# Side-chain swaps in a minibinder against a DUF5063 protein

The target is a DUF5063 domain-containing protein from Chloroflexota, or possibly one domain of it.

Target sequence: MSEWILTPEVANFVDNARRFCEFCEESHTFELGERLLRGAILVANLYSAGLFLPEQAPPEERIQPHVDELTNFPGFDELTLFWQVQDAHEWSAPIVGSLSEAIVGMYRDVKRALIIFDEGYATGNTLLMHQAAWDWQYHMERTWGNHAVDALRGLHSAMNKLHSGQV

The binder is an 87-residue minibinder, starting from this sequence: SKELYDQVMAVNRINIALGDTVKQFKREDVSDDVLDAQEELSDRLYIIIQEMNNGEKDALRASIAEARELAQKYADALAAFLEEVAQ

Predicted complex (target, then binder):
Amino acid sequence: MSEWILTPEVANFVDNARRFCEFCEESHTFELGERLLRGAILVANLYSAGLFLPEQAPPEERIQPHVDELTNFPGFDELTLFWQVQDAHEWSAPIVGSLSEAIVGMYRDVKRALIIFDEGYATGNTLLMHQAAWDWQYHMERTWGNHAVDALRGLHSAMNKLHSGQV
Amino acid sequence: SKELYDQVMAVNRINIALGDTVKQFKREDVSDDVLDAQEELSDRLYIIIQEMNNGEKDALRASIAEARELAQKYADALAAFLEEVAQ
């Protein structure tokens, strides 16, 4: 049996990851204003939970399951595009950001590991749960965490435009 | 429209790729031709965002066509700069 143990920090991340992924899958059921607000809360909560993920050694073998496309994801209409900085620590021209690409990109990374975690939990396979926790921690700095920051920037800007009546 | 969104994001990916190369140099070492082309494309992309947000589809199509030309100008300027540096 692996010595890996499900910690409270990982369990909290899993809870937030599930809520975020379910929101993405069900986002079409919310009107634009509520979709923006719920997205902002869930992205912020998941990012916060991610900061507490323990650093650990990677598992020897990893799987990468398929993640189904979000076919019902409604996007954010005219609020989707925004202007953003590519790299906060280096000079560079600003780039076009997409709220939809940020949230969908975040979803894909987070969901992939959630599928792995759920399989490990259901079968008692702690190696799979270990992989999921490692994947989330490792990719936070490299992929989904960047997507989360981009999404929060876009969600904040979009909510401001909606409240000002400029939509 | 998904078609226009996809076209904008295609130009943006080129912008990002060229910018990734430019940022490997100190700003003072990059030629003015590259920096000017980068700024021209950035300015047009900013207009594109406003046109998307305002639903101005005809203006948006024209801006996308211009952005493609500016992206090519930027790529050409960068290629010339990289040849100079390689000497």
């Amino acid at each position: 049996m692996s010595e890996w143990i499900l910690t409270p920090e990982v369990a909290n991340f899993v809870d937030n990851a599930r809520r975020f992924c379910e929101f993405c899958e069900e986002s079409h059921t919310f009107e634009l204003g509520e979709r923006l607000l719920r997205g902002a809360i869930l992205v912020a909560n998941l990012y916060s939970a991610g900061l507490f993920l323990p650093e650990q050694a990677p598992p020897e073998e990893r799987i990468q399951p398929h993640v189904d496309e979000l076919t019902n994801f409604p996007g954010f209409d005219e609020l989707t595009l925004f202007w953003q900085v590519q790299d906060a620590h280096e000079w560079s021209a600003p780039i076009v950001g997409s709220l939809s690409e940020a949230i969908v990109g975040m979803y894909r990374d987070v969901k992939r590991a959630l599928i792995i975690f759920d399989e490990g939990y259901a079968t008692g396979n702690t190696l799979l749960m270990h992989q999921a926790a490692w994947d989330w921690q490792y990719h936070m700095e490299r992929t989904w965490g960047n997507h989360a920051v981009d999404a929060l920037r876009g969600l904040h800007s979009a909510m401001n435009k909606l409240h000002s009546g400029q939509v | 429209s998904k078609e226009l969104y996809d076209q904008v994001m295609a130009v943006n990916r080129i912008n990002i790729a060229l910018g990734d190369t430019v940022k490997q140099f100190k700003r003072e070492d990059v030629s003015d031709d590259v920096l000017d082309a980068q700024e021209e494309l950035s300015d047009r992309l900013y207009i594109i965002i406003q046109e998307m947000n305002n639903g101005e589809k005809d203006a948006l199509r024209a801006s996308i066509a211009e952005a493609r030309e500016l992206a090519q100008k930027y790529a050409d300027a960068l290629a010339a700069f990289l040849e100079e540096v390689a000497q």

The site is mostly strand and loop. It presents the target's hydrophobic Leu81, Phe82, Trp83, Ile95 and Val96, an outlying Trp91, and polar groups such as Gln86, Ser98 and Glu101. The binder meets it with its first two helices and the loop between them. All structures and outcomes here are predictions from a structural model, and none has been measured.

## Trial 1: L45V

It seems that L45V, placed in the starting design, is unfavorable to predicted binding. The binder's Leu45, on helix 2, rests against the target's Trp83 and Val96, whereas the valine variant has no dependable placement on the target. Valine is shorter and branches next to the backbone, so it may fit this hydrophobic patch poorly. Leucine stays.

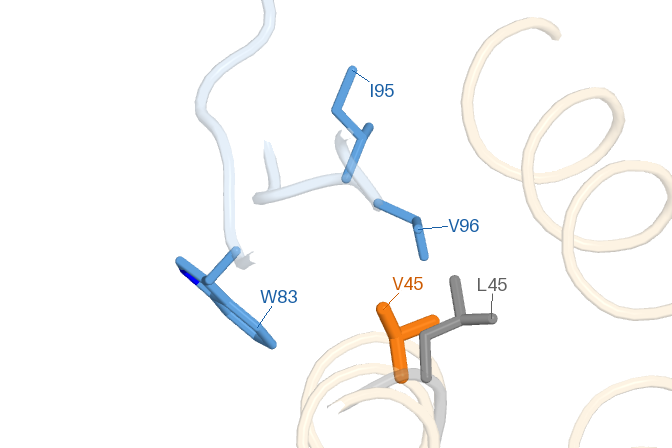
L45V near the target's Trp83, Ile95 and Val96, with the old side chain gray, the new one orange and target residues blue. Dashes in these pictures mark polar contacts in a single prediction; the text follows the consensus of the predictions, so the two can differ.

## Trial 2: N12Y

With N12Y, predicted binding moves sharply downward. On helix 1, the binder's Asn12 lies against the target's Val96 and hydrogen-bonds to its backbone. With tyrosine, the model cannot settle on a complex. A small amide is well suited to pairing with a strand's backbone, and a bulky ring probably loses that bond while crowding the spot. Asparagine is kept.

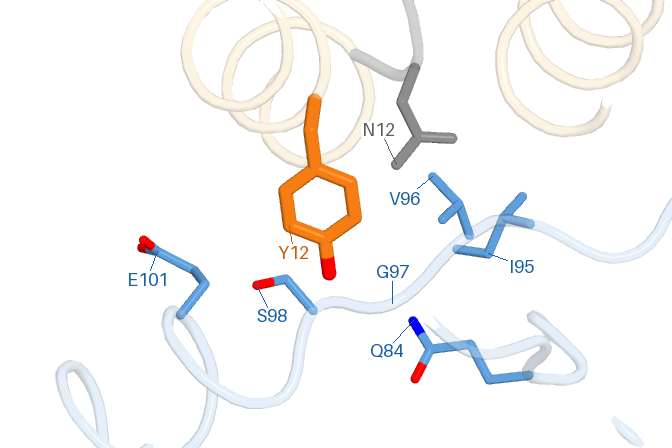
N12Y with the target's Ile95, Val96, Gly97 and Ser98.

## Trial 3: Q38A

Here the modeled swap is Q38A, and it appears to impair binding. The binder's Gln38, on helix 2, leans on the target's Ala93, and the alanine variant docks only uncertainly. A lone methyl group presumably cannot span the gap to so small a partner, so glutamine remains.

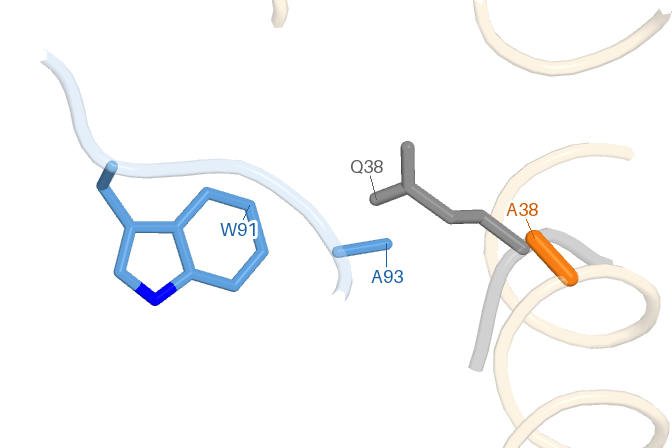
Q38A beside the target's Trp91 and Ala93.

## Trial 4: I16L

I16L seems strongly unfavorable to predicted binding. The binder's Ile16, on helix 1, sits against the target's Ile95, and with leucine no reliable arrangement emerges. The two side chains have the same size and similar hydrophobicity, which suggests that the position of the branch matters. The swap is dropped.

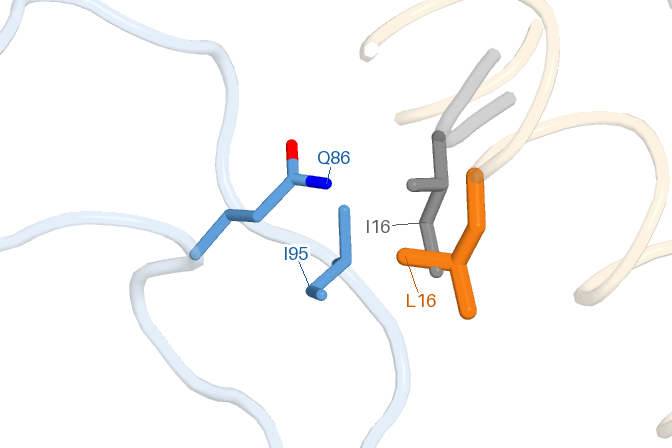
I16L with the target's Gln86 and Ile95.

## Trial 5: I49T

For I49T, the predicted direction of binding is upward. The binder's Ile49, on helix 2, touches the target's Leu81, Phe82, Trp83 and Val96. Threonine keeps only Leu81 and Phe82, and the binder's Ser42 also comes away from Trp83. These losses do not explain the gain, though a smaller, more polar side chain may let the helix settle more comfortably. I49T is carried forward into the best design so far.

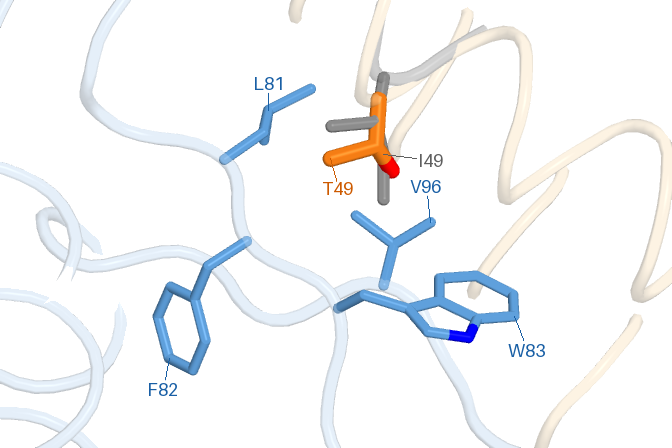
I49T among the target's Leu81, Phe82, Trp83 and Val96.

## Trial 6: K23R

Modeling K23R suggests that it greatly impairs binding. The binder's Lys23, at the end of helix 1, forms a salt bridge with the target's Asp87 in the starting design, but now only grazes Gln86 and Glu90. Arginine leaves the docking unresolved. The charge is unchanged, so the broader guanidinium group may be at fault, although such faint contacts explain little. Lysine stays.

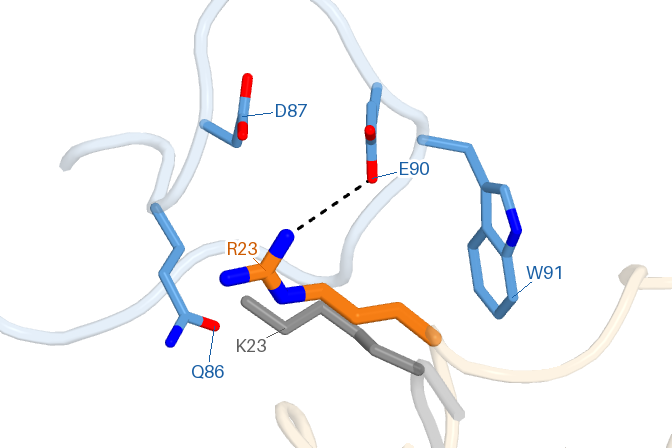
K23R near the target's Gln86, Asp87, Glu90 and Trp91.

## Trial 7: L45V

Placed this time alongside the binder's Thr49, L45V looks highly unfavorable to predicted binding. The binder's Leu45 still covers the target's Trp83 and Val96, and valine again yields no trustworthy complex. Since position 49 no longer touches those two residues, the interface may depend more heavily on the leucine, which is retained.

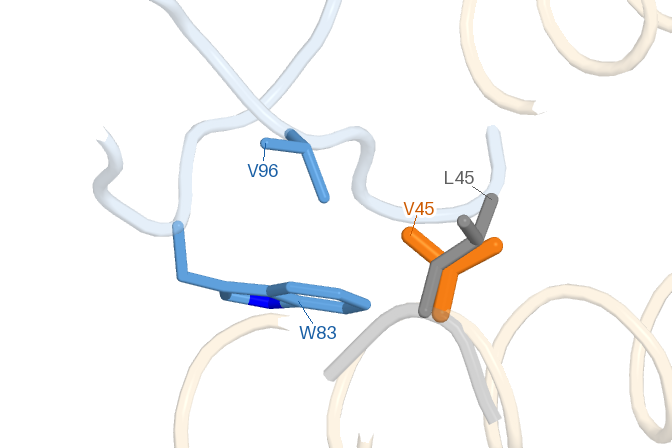
L45V against the target's Trp83 and Val96.

## Trial 8: I16V

I16V sends predicted binding steeply downward. Valine preserves the branching of the binder's Ile16 but is one carbon shorter, and the packing against the target's Ile95 gives way to an ill-defined complex. Taken with the leucine result, this suggests that both length and shape count. Isoleucine stays.

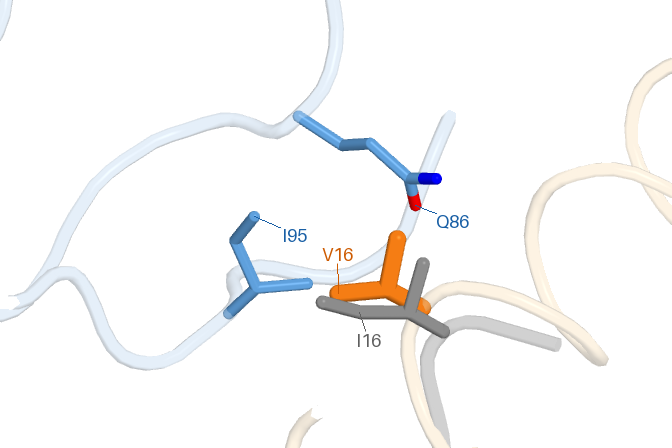
I16V beside the target's Gln86 and Ile95.

## Trial 9: Y46T

The next swap modeled is Y46T, which appears to weaken binding severely. The binder's Tyr46, on helix 2, lies against the target's Trp83, while the threonine variant finds no convincing position. An aromatic ring offers a tryptophan a broad surface that threonine probably cannot replace. Tyrosine is kept.

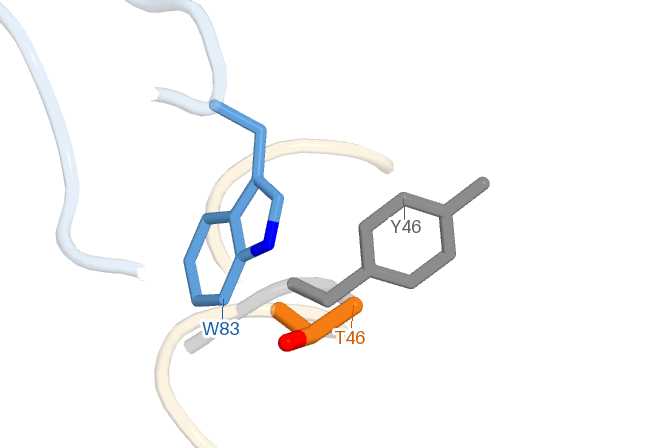
Y46T next to the target's Trp83.

## Trial 10: I16T

In the best design so far, I16T seems very unfavorable to predicted binding. Threonine shortens the binder's side chain and brings a hydroxyl toward the target's nonpolar Ile95, and the docking becomes uncertain. Polarity need not be the cause, since leucine and valine fare badly too. A close fit between the two isoleucines would account for all three results, and the swap is discarded.

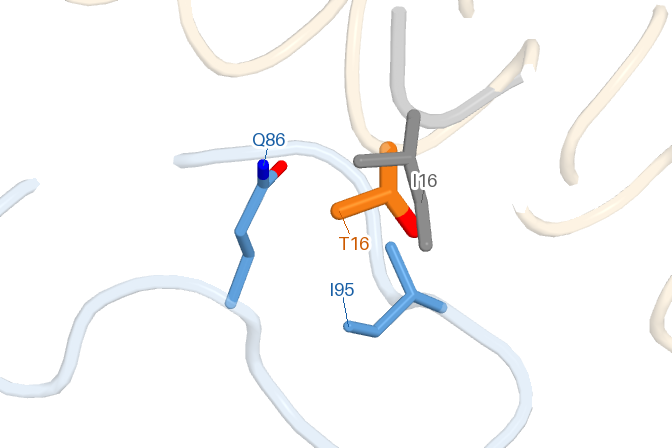
I16T with the target's Gln86 and Ile95.

## Trial 11: L18V

With L18V, predicted binding goes up. Neither leucine nor valine at this helix 1 position makes lasting contact with the target. Elsewhere, the binder's Val30 comes to rest on the target's Trp91, the backbone of the binder's Phe25 regains a hydrogen bond to that tryptophan, and the binder's Ser42 returns to the target's Trp83. The effect is probably indirect, perhaps through an adjustment in how the helices and their connecting loop sit. L18V joins I49T in the best design so far.

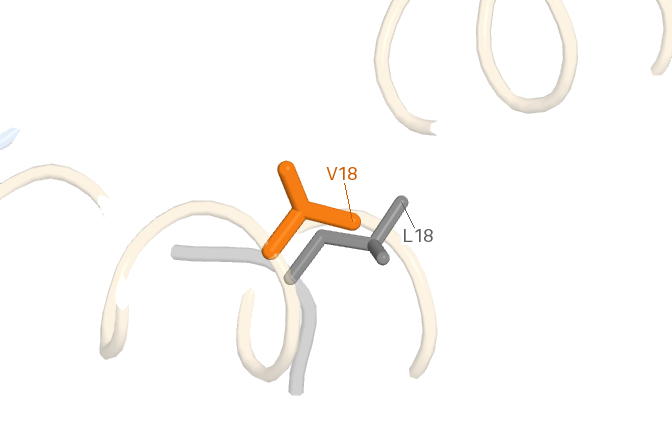
L18V, with no target residue close enough to be drawn.

## Trial 12: L45I

In the model, L45I appears to impair binding heavily. The binder's Leu45 bridges the target's Trp83 and Val96, but its isomer gives no well-defined complex. Volume alone therefore seems insufficient. Isoleucine and valine both branch at the beta carbon, which may suit the patch, or the helix, less well than leucine's more distant fork. Leucine stays.

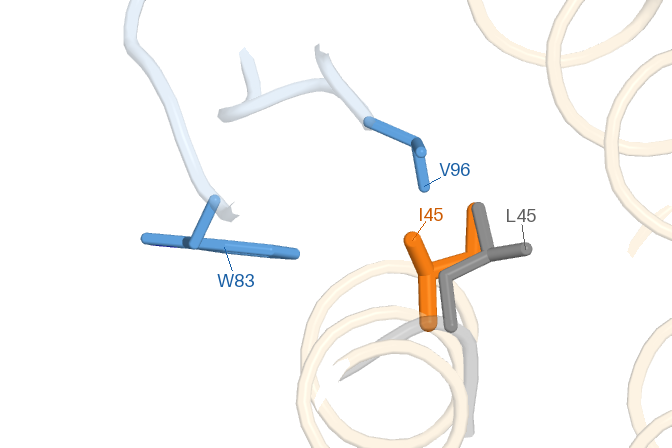
L45I by the target's Trp83 and Val96.

## Trial 13: M9Q

M9Q looks markedly unfavorable to predicted binding. The binder's Met9, on helix 1, nestles against the target's Ser98, and glutamine trades this for a hydrogen bond to the target's Glu101. The new bond has to compete with water, and it probably fails to repay the loss of methionine's flexible, nonpolar packing. Methionine is retained.

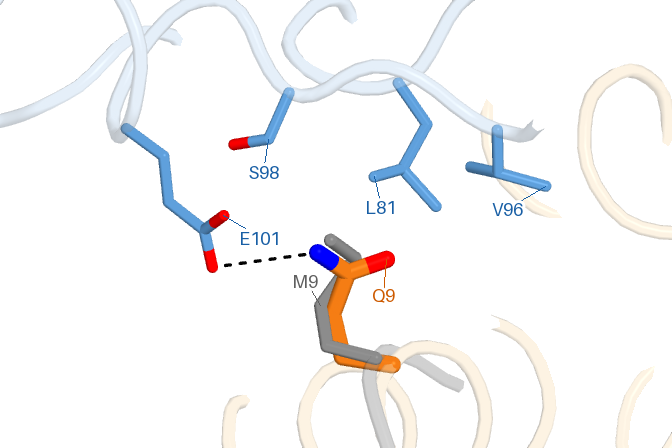
M9Q among the target's Leu81, Val96, Ser98 and Glu101.

## Trial 14: N15D

For N15D, predicted binding shows no clear movement either way. The binder's Asn15, on helix 1, just brushes the target's Pro94 and Ile95, and aspartate does the same. The shapes are similar, and the position is probably peripheral enough to tolerate a charge. The swap is not adopted.

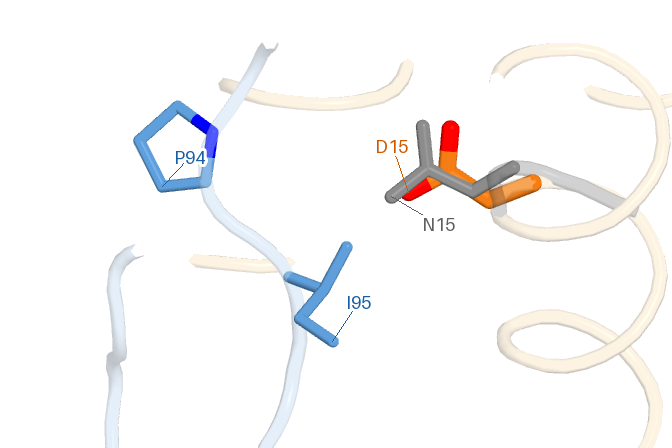
N15D near the target's Pro94 and Ile95.

## Trial 15: L35A

What is modeled here is L35A, and it appears to reduce binding. The binder's Leu35, on helix 2, presses on the target's Trp91, whereas alanine makes no sustained contact. The binder also loses Val30's packing and Phe25's backbone hydrogen bond to Trp91, along with a salt bridge that its Lys23 by now makes to the target's Glu90. Leucine seems to hold this whole cluster together, and it stays.

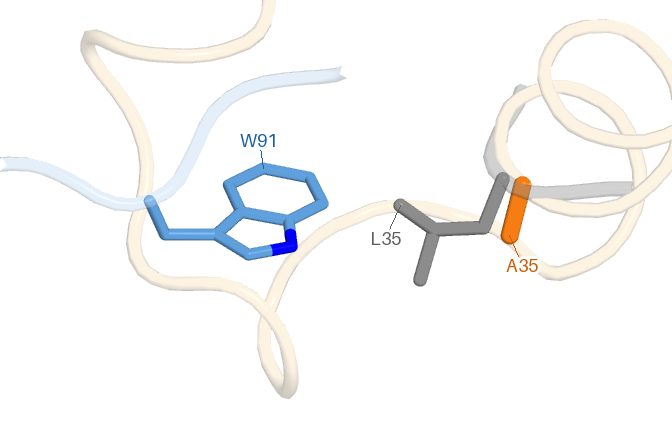
L35A beside the target's Trp91.

## Trial 16: M52F

M52F seems strongly favorable to predicted binding. The binder's Met52, on helix 2, touches only the target's Leu81. Phenylalanine keeps that contact and extends to the target's Glu78 and Thr80, while farther off the binder's Lys23 gains packing against the target's Glu90. The broad, rigid ring probably covers this loop surface more fully than methionine's slender chain. M52F is carried forward.

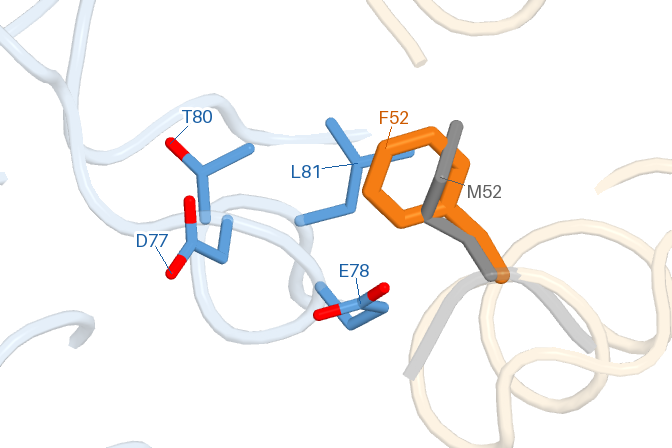
M52F with the target's Asp77, Glu78, Thr80 and Leu81.

## What this target wants from a binder

The best design overall is L18V/I49T/M52F. It is predicted to bind far better than the starting design, and its interface is modeled with confidence.

Final sequence: SKELYDQVMAVNRINIAVGDTVKQFKREDVSDDVLDAQEELSDRLYIITQEFNNGEKDALRASIAEARELAQKYADALAAFLEEVAQ

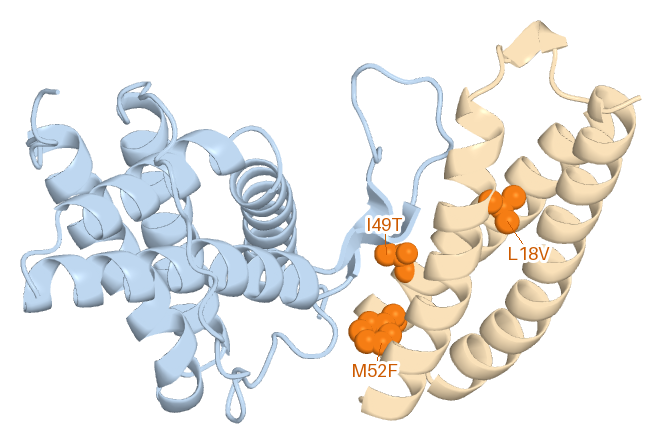
The whole final complex, with the target pale blue, the binder pale orange and the side chains that differ from the start as orange spheres.

The predictions favor closely fitted packing along the target's strands. The binder needs Leu45 against the target's Trp83 and Val96, the ring of Tyr46 on Trp83, and Ile16 against Ile95. Nearby, the binder's small Asn12 amide pairs with the backbone of the target's Val96, Met9 covers Ser98, and Gln38 reaches Ala93.

At one end of the site, the predictions favor an aromatic ring at binder position 52, lying over the target's Glu78, Thr80 and Leu81, with the smaller threonine preferred to isoleucine at position 49. At the other, they favor enclosing the target's Trp91 with the binder's Leu35 and loop, while Lys23 pairs with the target's Glu90. Valine at binder position 18 seems to help from outside the interface, and position 15 accepts asparagine or aspartate.

The modeled results argue against shortening binder residues 16, 35, 38, 45 and 46, adding a bulky ring at 12, or trading packing for a hydrogen bond at 9. Even conservative swaps deserve caution, since exchanging leucine and isoleucine at 16 or 45, or putting arginine at 23, carries a large predicted cost.